# Side-chain swaps in a nanobody directed at a DUF1330 protein

The target was a DUF1330 domain-containing protein from a Chloroflexota bacterium.

Target sequence: MSAYVIAQFDVNDVDMYYEYASKIFETTKGYGGRILAANDAEVREGSIPHLRTIVGEFPSLEKARAWYESEGYQAIIGLRHNSTTGHLFMVEGLVMPPRDNKAGE

Starting nanobody (the binder, numbered sequentially along its chain): QVQLVESGGGVVQTGDSLMLSCTVSGHTSGIVAEGWFRQTPRKQREFVAAIIVLGSLKIYGNSVKGRFTVSRDNAKNMVYLRMNSLKPEDTAVYFCAVKVSTVKPFKSPDRYDYWGQGTQVTVSS

Predicted structure:
């Protein structure tokens, strides 16, 4: 069951953030992570405090937690903390019931 | 060697919108950022906006944030600057620039490697 790491933030120090962004991909490889989205959110309803949105996918919430707590990620997390204002949170993927396949065959 | 050609400058009135275009050609592998600077007489070039290729991060100068939008058309190798709510203080020569070095900072004109010849934007009251 997939899990998603979602971060929303403003970039206050683009130079430090670039260093973080250049190193993060390598930290996710051992945990099966991949980046699905990295853009400013398009607000259709309401308001959100930070538009830059990153969506990462992991094979499970357990893998996402292990990545976050990993020595590799923790070594660079200060670059994000010191260059951005915002939030990072995780959510477990939706489990869909199986479809009926081959009704009558 | 990257070649840059700006277009779309002109004379407009306060409150108008204008879109600048920059054709990016030549050896474009290794581009780190594509952006826009502007210059008035007696002043240094001012950072306006850029797209950092890694993560498609758009960054803006404080004086244009919320009014200007930078974007890219990958199929045409074009970078755009949409300028809304123009003010007389936006009057300047606007330059397209490309950074191929990863050396920071990203908002310093000294760190951009290739430049267009500039296009004049004049905002009248």
């Amino acid at each position: 069951m997939s899990a998603y790491v979602i971060a929303q933030f403003d970039v206050n120090d683009v130079d430090m953030y670039y260093e973080y962004a250049s190193k993060i991909f390598e930290t996710t490889k051992g945990y099966g992570g991949r980046i699905l989205a990295a853009n400013d959110a398009e607000v259709r309803e309401g308001s959100i405090p930070h538009l830059r949105t990153i969506v990462g996918e992991f094979p499970s919430l357990e893998k996402a937690r292990a990545w976050y707590e990993s020595e590799g990620y923790q070594a660079i997390i200060g670059l994000r903390h010191n260059s951005t204002t915002g939030h990072l949170f995780m959510v477990e993927g939706l489990v869909m019931p199986p479809r009926d396949n081959k009704a009558g065959e | 060697q990257v070649q840059l050609v700006e277009s779309g400058g002109g004379v407009v009135q306060t409150g108008d919108s204008l879109m600048l275009s920059c054709t990016v050609s030549g050896h474009t592998s290794g581009i780190v950022a594509e952006g826009w600077f502007r210059q008035t007489p007696r002043k240094q070039r001012e950072f306006v906006a850029a797209i950092i290729v890694l993560g498609s991060l758009k960054i803006y100068g404080n004086s244009v944030k919320g009014r200007f939008t930078v974007s890219r058309d990958n199929a045409k190798n074009m970078v755009y600057l949409r300028m809304n709510s123009l003010k007389p203080e936006d009057t300047a020569v606007y330059f397209c620039a490309v950074k191929v070095s990863t050396v920071k900072p990203f908002k310093s004109p000294d760190r951009y490697d290739y430049w267009g010849q500039g296009t004049q934007v004049t905002v009248s009251s």

All structures and binding outcomes here were computed predictions, and none was measured in an assay.

## CDR2 and CDR3 of the binder

When introduced together in trial 1, Leu57 to Val and Lys107 to Ile greatly impaired predicted binding. In the starting design, Leu57 in CDR2 lay against target Val11, Tyr17 and Arg52, while Lys107 in CDR3 only grazed target Val14. The variant could not be placed reliably on the target, so its contacts offered no explanation. The starting design remained the template, the best design so far and the basis for the next trial.

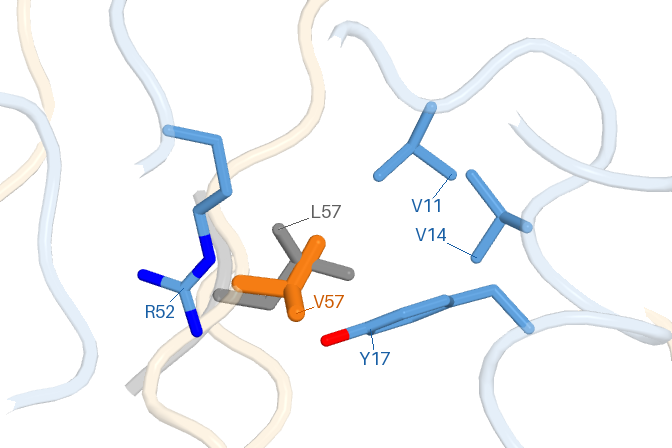
Leu57 to Val near target Val11, Val14, Tyr17 and Arg52, with the old side chain gray, the new one orange and target residues blue. The close-ups each come from a single predicted structure, whose polar contacts are dashed; the text goes by what most predictions agree on, which may be fewer bonds.

Following Gly55 to Phe in trial 2, the complex showed improved predicted binding. Glycine had offered only a backbone hydrogen bond to target Arg52. Phenylalanine kept that bond and set its ring against target Ala21, Ile24 and Ala38. Covering this nonpolar patch probably outweighed the loss of the backbone bond from binder Ser56 to target Arg52. This variant became the template.

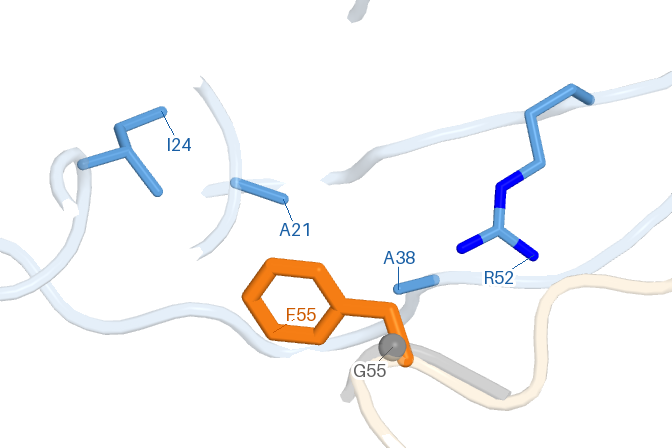
Gly55 to Phe near target Ala21, Ile24, Ala38 and Arg52.

Trial 3 concerned Ser56 to Asn and Thr102 to Asp, which together helped predicted binding. Ser56 had only skimmed target Asn39 and Arg52, whereas Asn56 hydrogen-bonded to Asn39 and restored the backbone bond to Arg52. In CDR3, Asp102 rested on target Tyr18 as threonine had, and binder Phe106 gained contact with target Val14. The new hydrogen bonds were a plausible source of the gain, although neither swap was tested alone. Both were carried into the template.

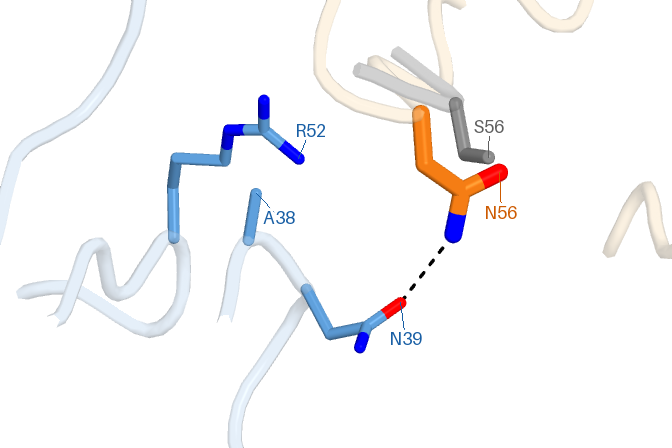
Ser56 to Asn near target Ala38, Asn39 and Arg52.

In trial 4, Asn56 to Ser and Lys104 to Tyr made predicted binding weaker. Serine kept the backbone bond to target Arg52 but lost the hydrogen bond to target Asn39. Lys104 had formed a salt bridge with target Glu19 and a hydrogen bond to the backbone of target Asp15. The uncharged tyrosine made neither and lay against target Asp15 and Tyr18, while binder Phe106 lost target Val14. Either swap could have caused the decline, and neither was kept.

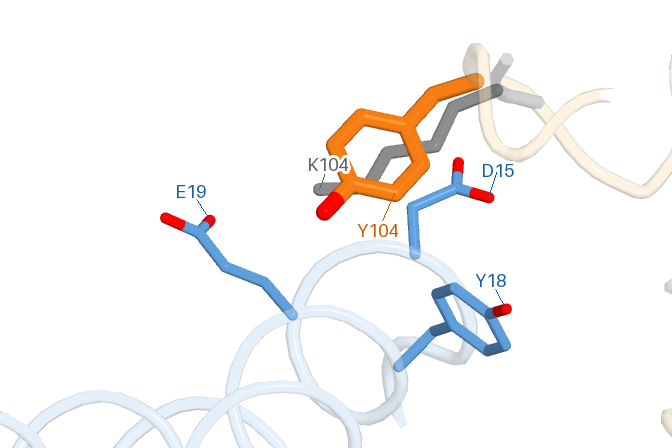
Lys104 to Tyr near target Asp15, Tyr18 and Glu19.

When introduced in trial 5, Ile59 to Asp and Phe106 to Lys severely impaired modelled binding. Phe106 had covered target Val14 and Tyr18 and made a backbone hydrogen bond to target Asp15, but lysine found no lasting contact. Asp59 still touched target Val14, placing a charge against a nonpolar side chain. Binder Lys58 gained a salt bridge to target Asp40, while binder Lys104 lost its bridge to Glu19. Charges appeared to suit this hydrophobic area poorly, and the template was unchanged.

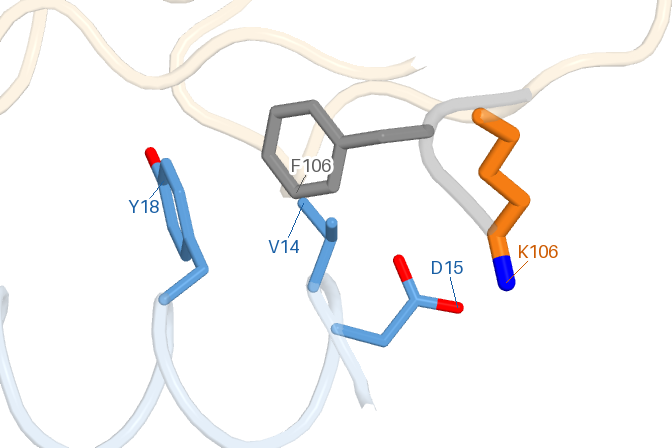
Phe106 to Lys near target Val14, Asp15 and Tyr18.

Following Asn56 to Gly and Pro105 to Gly in trial 6, the complex showed weaker predicted binding. Gly56 lost the hydrogen bonds to target Asn39 and Arg52. Gly105 gained a backbone bond to target Asp15, which proline had only brushed. Binder Phe55, which in the template also reached target Phe25 and Ile35, lost both. Glycine may have loosened the two loops, and the pair was discarded.

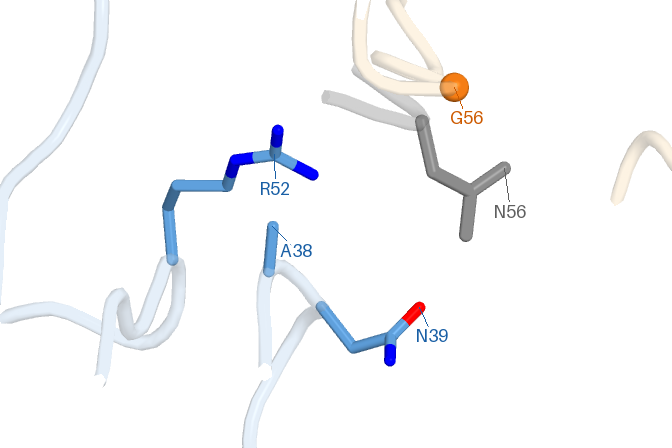
Asn56 to Gly near target Ala38, Asn39 and Arg52.

## CDR2 beside target Asp40 and Arg52

Trial 7 examined Leu57 to Glu, which hurt predicted binding badly. Leucine had rested against target Tyr17 and Arg52. Glutamate formed a salt bridge with Arg52 and touched target Val11, but left Tyr17 and came close to the negatively charged target Asp40. Binder Phe55 also shifted away from target Ile24, Phe25 and Ile35. Repulsion and disturbed packing probably cost more than the salt bridge returned, and Leu57 was retained.

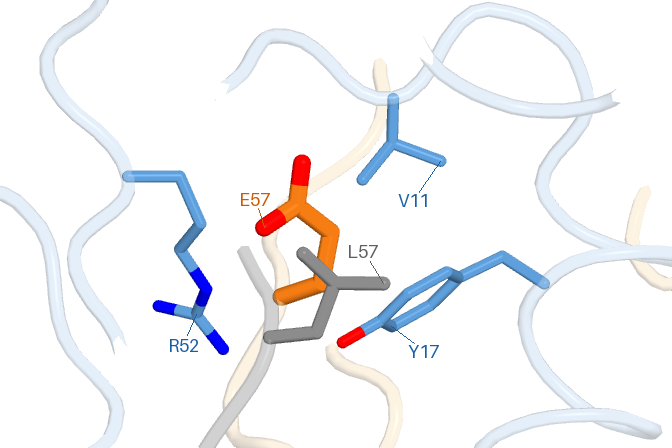
Leu57 to Glu near target Val11, Tyr17 and Arg52.

In trial 8, Lys58 to Arg made predicted binding essentially no different. Lysine had made only glancing contact with target Asp40, and arginine did the same with Asp40 and Asn39. Exchanging one positive side chain for another seemed to matter little at this peripheral site, and the template kept Lys58.

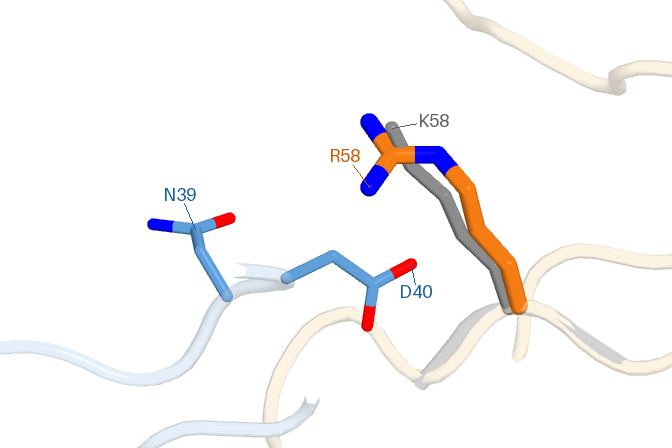
Lys58 to Arg near target Asn39 and Asp40.

## Binder positions 54, 55 and 105

When introduced in trial 9, Phe55 to Trp and Pro105 to Leu impaired predicted binding. Tryptophan kept target Ala21, Ile35 and the backbone bond to Arg52, and added a hydrogen bond to the Ala21 backbone. However, it lost target Ile24, Phe25 and Ala38. Leu105 gained a backbone bond to target Asp15 as binder Phe106 lost its own. The larger ring may have fitted less well, but the loss of proline could also have contributed. Neither swap was kept.

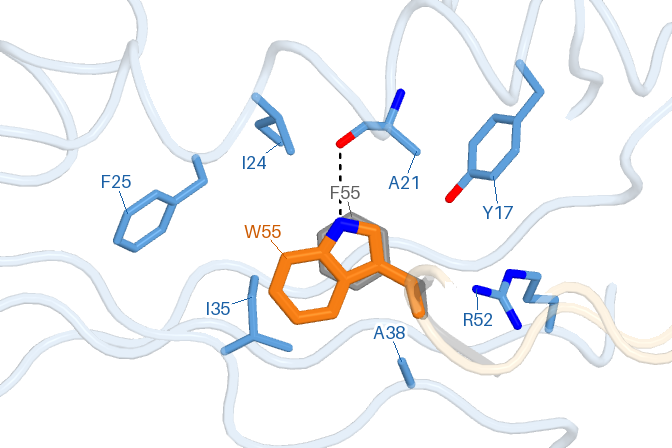
Phe55 to Trp near target Ala21, Ile24, Phe25, Ile35, Ala38 and Arg52.

Following Phe55 to Leu in trial 10, the complex showed about the same predicted binding. Leucine kept target Ala21 and the backbone bond to Arg52, but traded the rest of the phenylalanine's patch for target Tyr17 and Tyr18. Binder Leu54 lost its contacts with target Tyr18, Ala21 and Ser22. An aromatic ring therefore seemed dispensable at position 55, although the contacts did not explain why so much rearrangement cost so little. Phe55 stayed in the template.

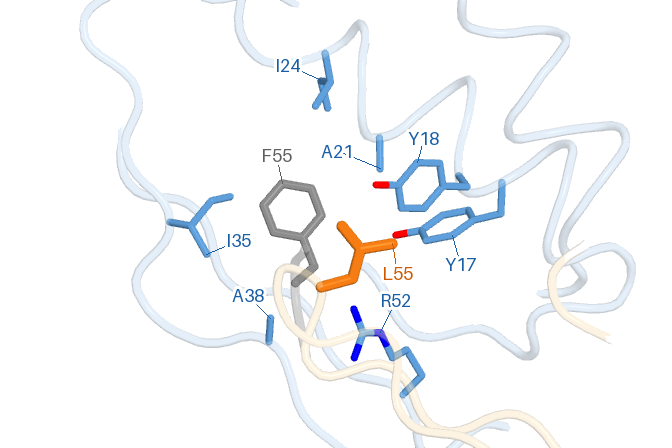
Phe55 to Leu near target Tyr17, Tyr18, Ala21, Ile24, Ile35 and Ala38.

Trial 11 combined Leu54 to Phe and Pro105 to Phe, which hurt predicted binding. Leu54 had lain along the target helix at Tyr18, Ala21 and Ser22, whereas Phe54 met target Phe25 instead. Binder Phe55 moved toward target Tyr18 and away from Ile24, Phe25 and Ile35, which suggested crowding between the adjacent rings. Phe105 gained a backbone bond to target Asp15, possible because it has the amide hydrogen that proline lacks. The swaps could not be judged separately, and both were dropped.

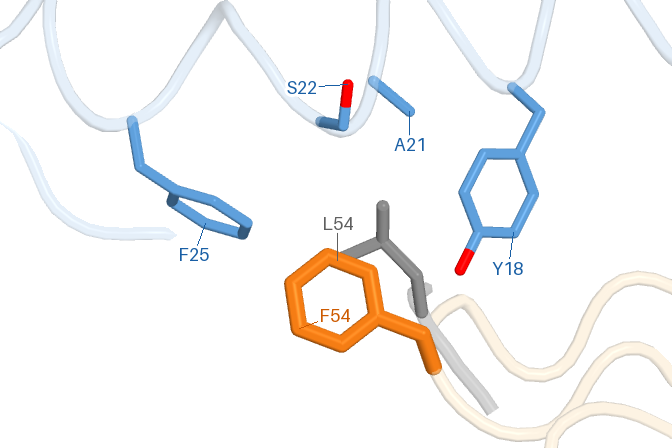
Leu54 to Phe near target Tyr18, Ala21, Ser22 and Phe25.

## CDR3 near target Val14 and Asp15

In trial 12, Phe106 to Tyr made predicted binding much weaker. Tyrosine stayed against target Tyr18 and hydrogen-bonded to it, but lost target Val14 and the backbone bond to Asp15. Binder Asp102 also left target Tyr18. Accommodating the added hydroxyl apparently moved the residue out of its original seat, and the template kept Phe106.

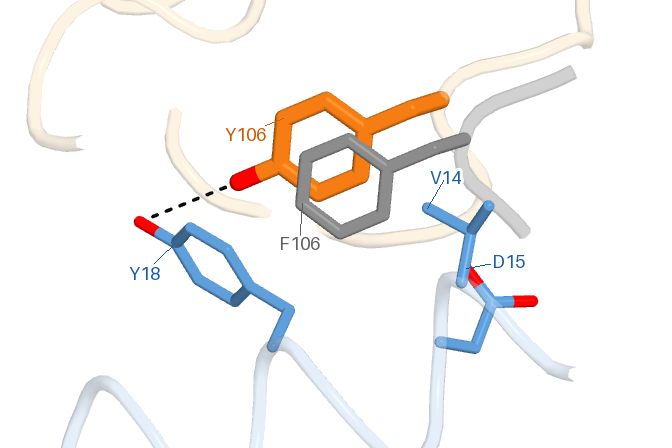
Phe106 to Tyr near target Val14, Asp15 and Tyr18.

When introduced in trial 13, Ile59 to Gly and Phe106 to Leu sharply impaired predicted binding. Leu106 retained target Val14 and the backbone bond to Asp15 but no longer reached Tyr18. Gly59 had little of isoleucine's contact with target Val14. Binder Leu57, Val103 and Lys104 gained contact with target Tyr18, while Asp102 lost it. Both swaps removed nonpolar bulk, which probably explained the decline, and neither was adopted.

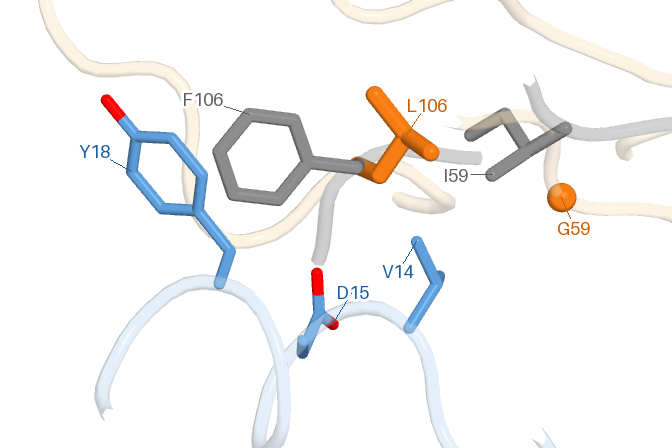
Phe106 to Leu and Ile59 to Gly near target Val14, Asp15 and Tyr18.

Following Phe106 to Gln in trial 14, the complex showed far weaker predicted binding. Glutamine only skimmed target Asp15 and Tyr18, losing Val14 and the backbone bond, and binder Asp102 again left target Tyr18. Of the side chains tried here, only phenylalanine spanned target Val14 and Tyr18, suggesting that both its shape and its nonpolar character mattered. The template was unchanged.

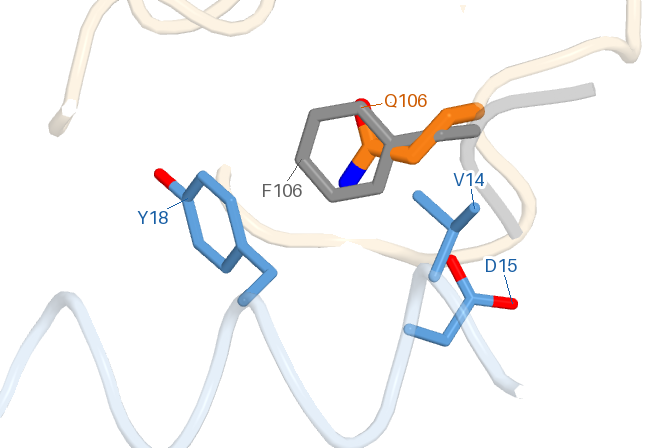
Phe106 to Gln near target Val14, Asp15 and Tyr18.

## CDR1 and CDR2 near target Tyr17 and Tyr18

Trial 15 paired Leu57 to Thr with Lys58 to Leu, which left predicted binding about the same. Threonine kept contact with target Tyr17 and replaced leucine's packing against target Arg52 with a hydrogen bond. Leu58, like lysine, only grazed target Asp40, and binder Phe106 lost target Val14. Position 57 thus appeared to tolerate a small, neutral polar residue, but the pair was not carried forward.

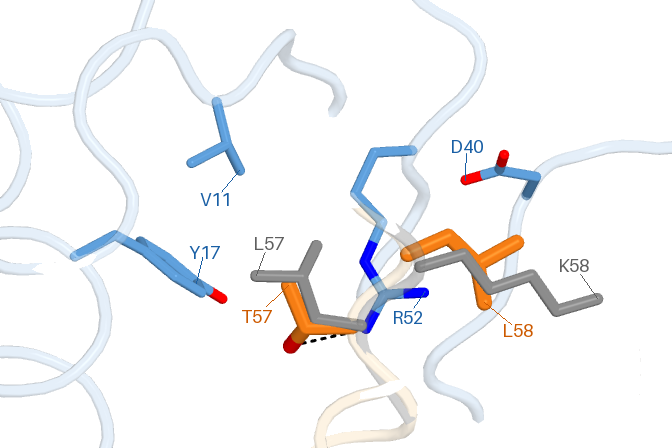
Leu57 to Thr and Lys58 to Leu near target Val11, Tyr17, Asp40 and Arg52.

In trial 16, Leu57 to Trp and Ile59 to Val made modelled binding far weaker. Tryptophan kept target Tyr17 and Arg52 and extended to Val11, Val14 and Tyr18, while Val59 still touched target Val14. The broader contact did not account for the result. The bulky ring may have strained the fit, although a cost from shortening Ile59 could not be excluded. The template stood.

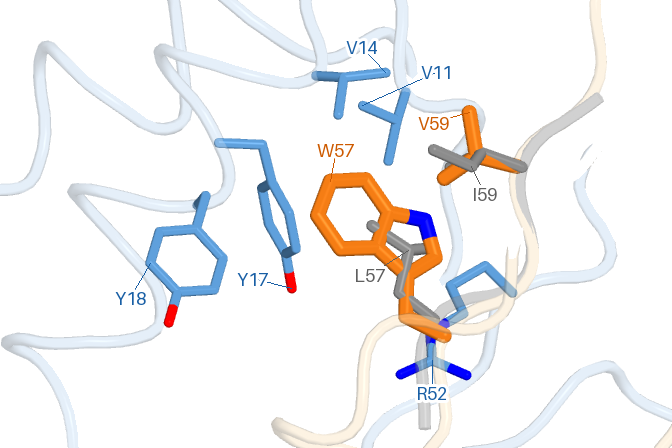
Leu57 to Trp and Ile59 to Val near target Val11, Val14, Tyr17, Tyr18 and Arg52.

When introduced in trial 17, Val32 to Ile and Ile52 to Arg greatly impaired predicted binding. Binder Val32 in CDR1 and Ile52 in CDR2 had both rested against target Tyr18. The variant yielded no dependable arrangement of the complex, leaving no new contacts to interpret. A long, charged arginine in this nonpolar cluster was the likelier cause, but it was not tested alone. Both swaps were discarded.

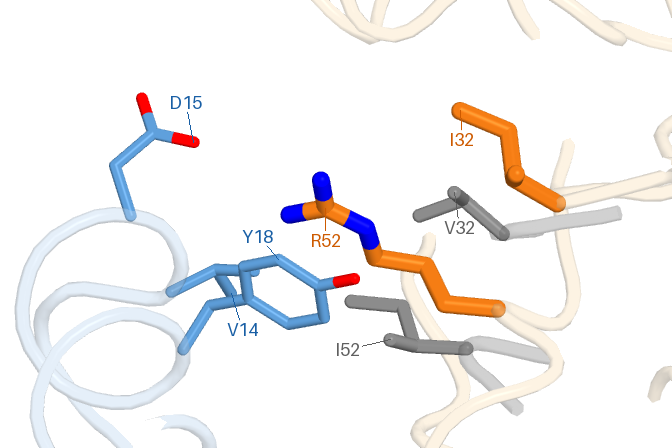
Binder Ile52 to Arg and Val32 to Ile near target Val14, Asp15 and Tyr18.

Following Leu57 to Ile in trial 18, the complex showed essentially unchanged predicted binding. Isoleucine met target Tyr17 and Arg52 as leucine had, although binder Phe106 lost target Val14. With isoleucine and threonine both tolerated, the similarly branched valine was not an obvious explanation for trial 1, which had used an earlier template and also changed Lys107. Leu57 was retained.

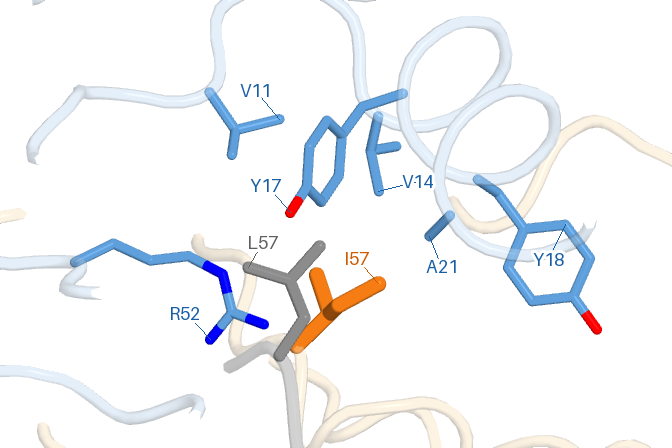
Leu57 to Ile near target Val11, Val14, Tyr17, Tyr18, Ala21 and Arg52.

## The interface as a whole

The best design was the template from trial 3, carrying Gly55 to Phe, Ser56 to Asn and Thr102 to Asp. It was predicted to bind far better than the starting nanobody, with moderate confidence in the modelled interface.

Final sequence: QVQLVESGGGVVQTGDSLMLSCTVSGHTSGIVAEGWFRQTPRKQREFVAAIIVLFNLKIYGNSVKGRFTVSRDNAKNMVYLRMNSLKPEDTAVYFCAVKVSDVKPFKSPDRYDYWGQGTQVTVSS

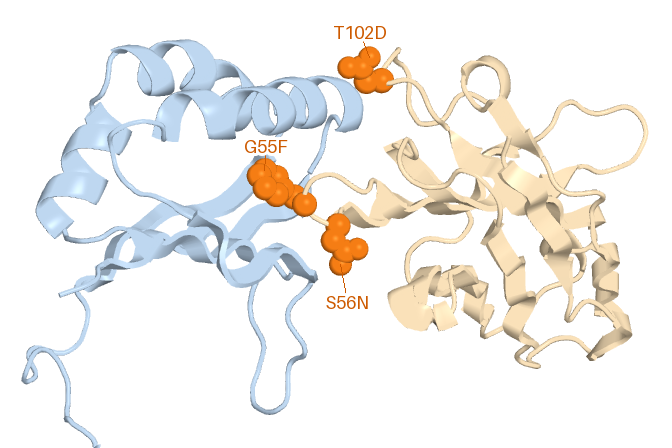
The final complex, with the target pale blue, the binder pale orange and side chains that differ from the start shown as orange spheres.

The predictions favored nonpolar coverage of the target's helical face. Binder Val32, Ile52, Leu54 and Phe106 gathered around target Tyr18, and Ile59 joined Phe106 at target Val14. Position 106 called for phenylalanine, since even tyrosine carried a large predicted penalty. Position 55 favored a substantial hydrophobic side chain beside target Ala21, either phenylalanine or leucine. Position 57 accepted leucine, isoleucine or threonine against target Tyr17 and Arg52, and position 58 tolerated both replacements tried.

The favored design also made polar contacts: Asn56 with target Asn39, Lys104 with target Glu19 and Asp15, and backbone bonds from positions 55 and 56 to target Arg52. Support for Asn56, Asp102 and Lys104 came only from paired swaps.

The predictions argued against a negative charge at position 57, near target Asp40. Less directly, because these swaps came in pairs, they disfavored charges at positions 52 and 59, larger rings at 54, 55 and 57, and replacement of Pro105. A new hydrogen bond or salt bridge generally brought no predicted gain when existing nonpolar contacts were lost with it.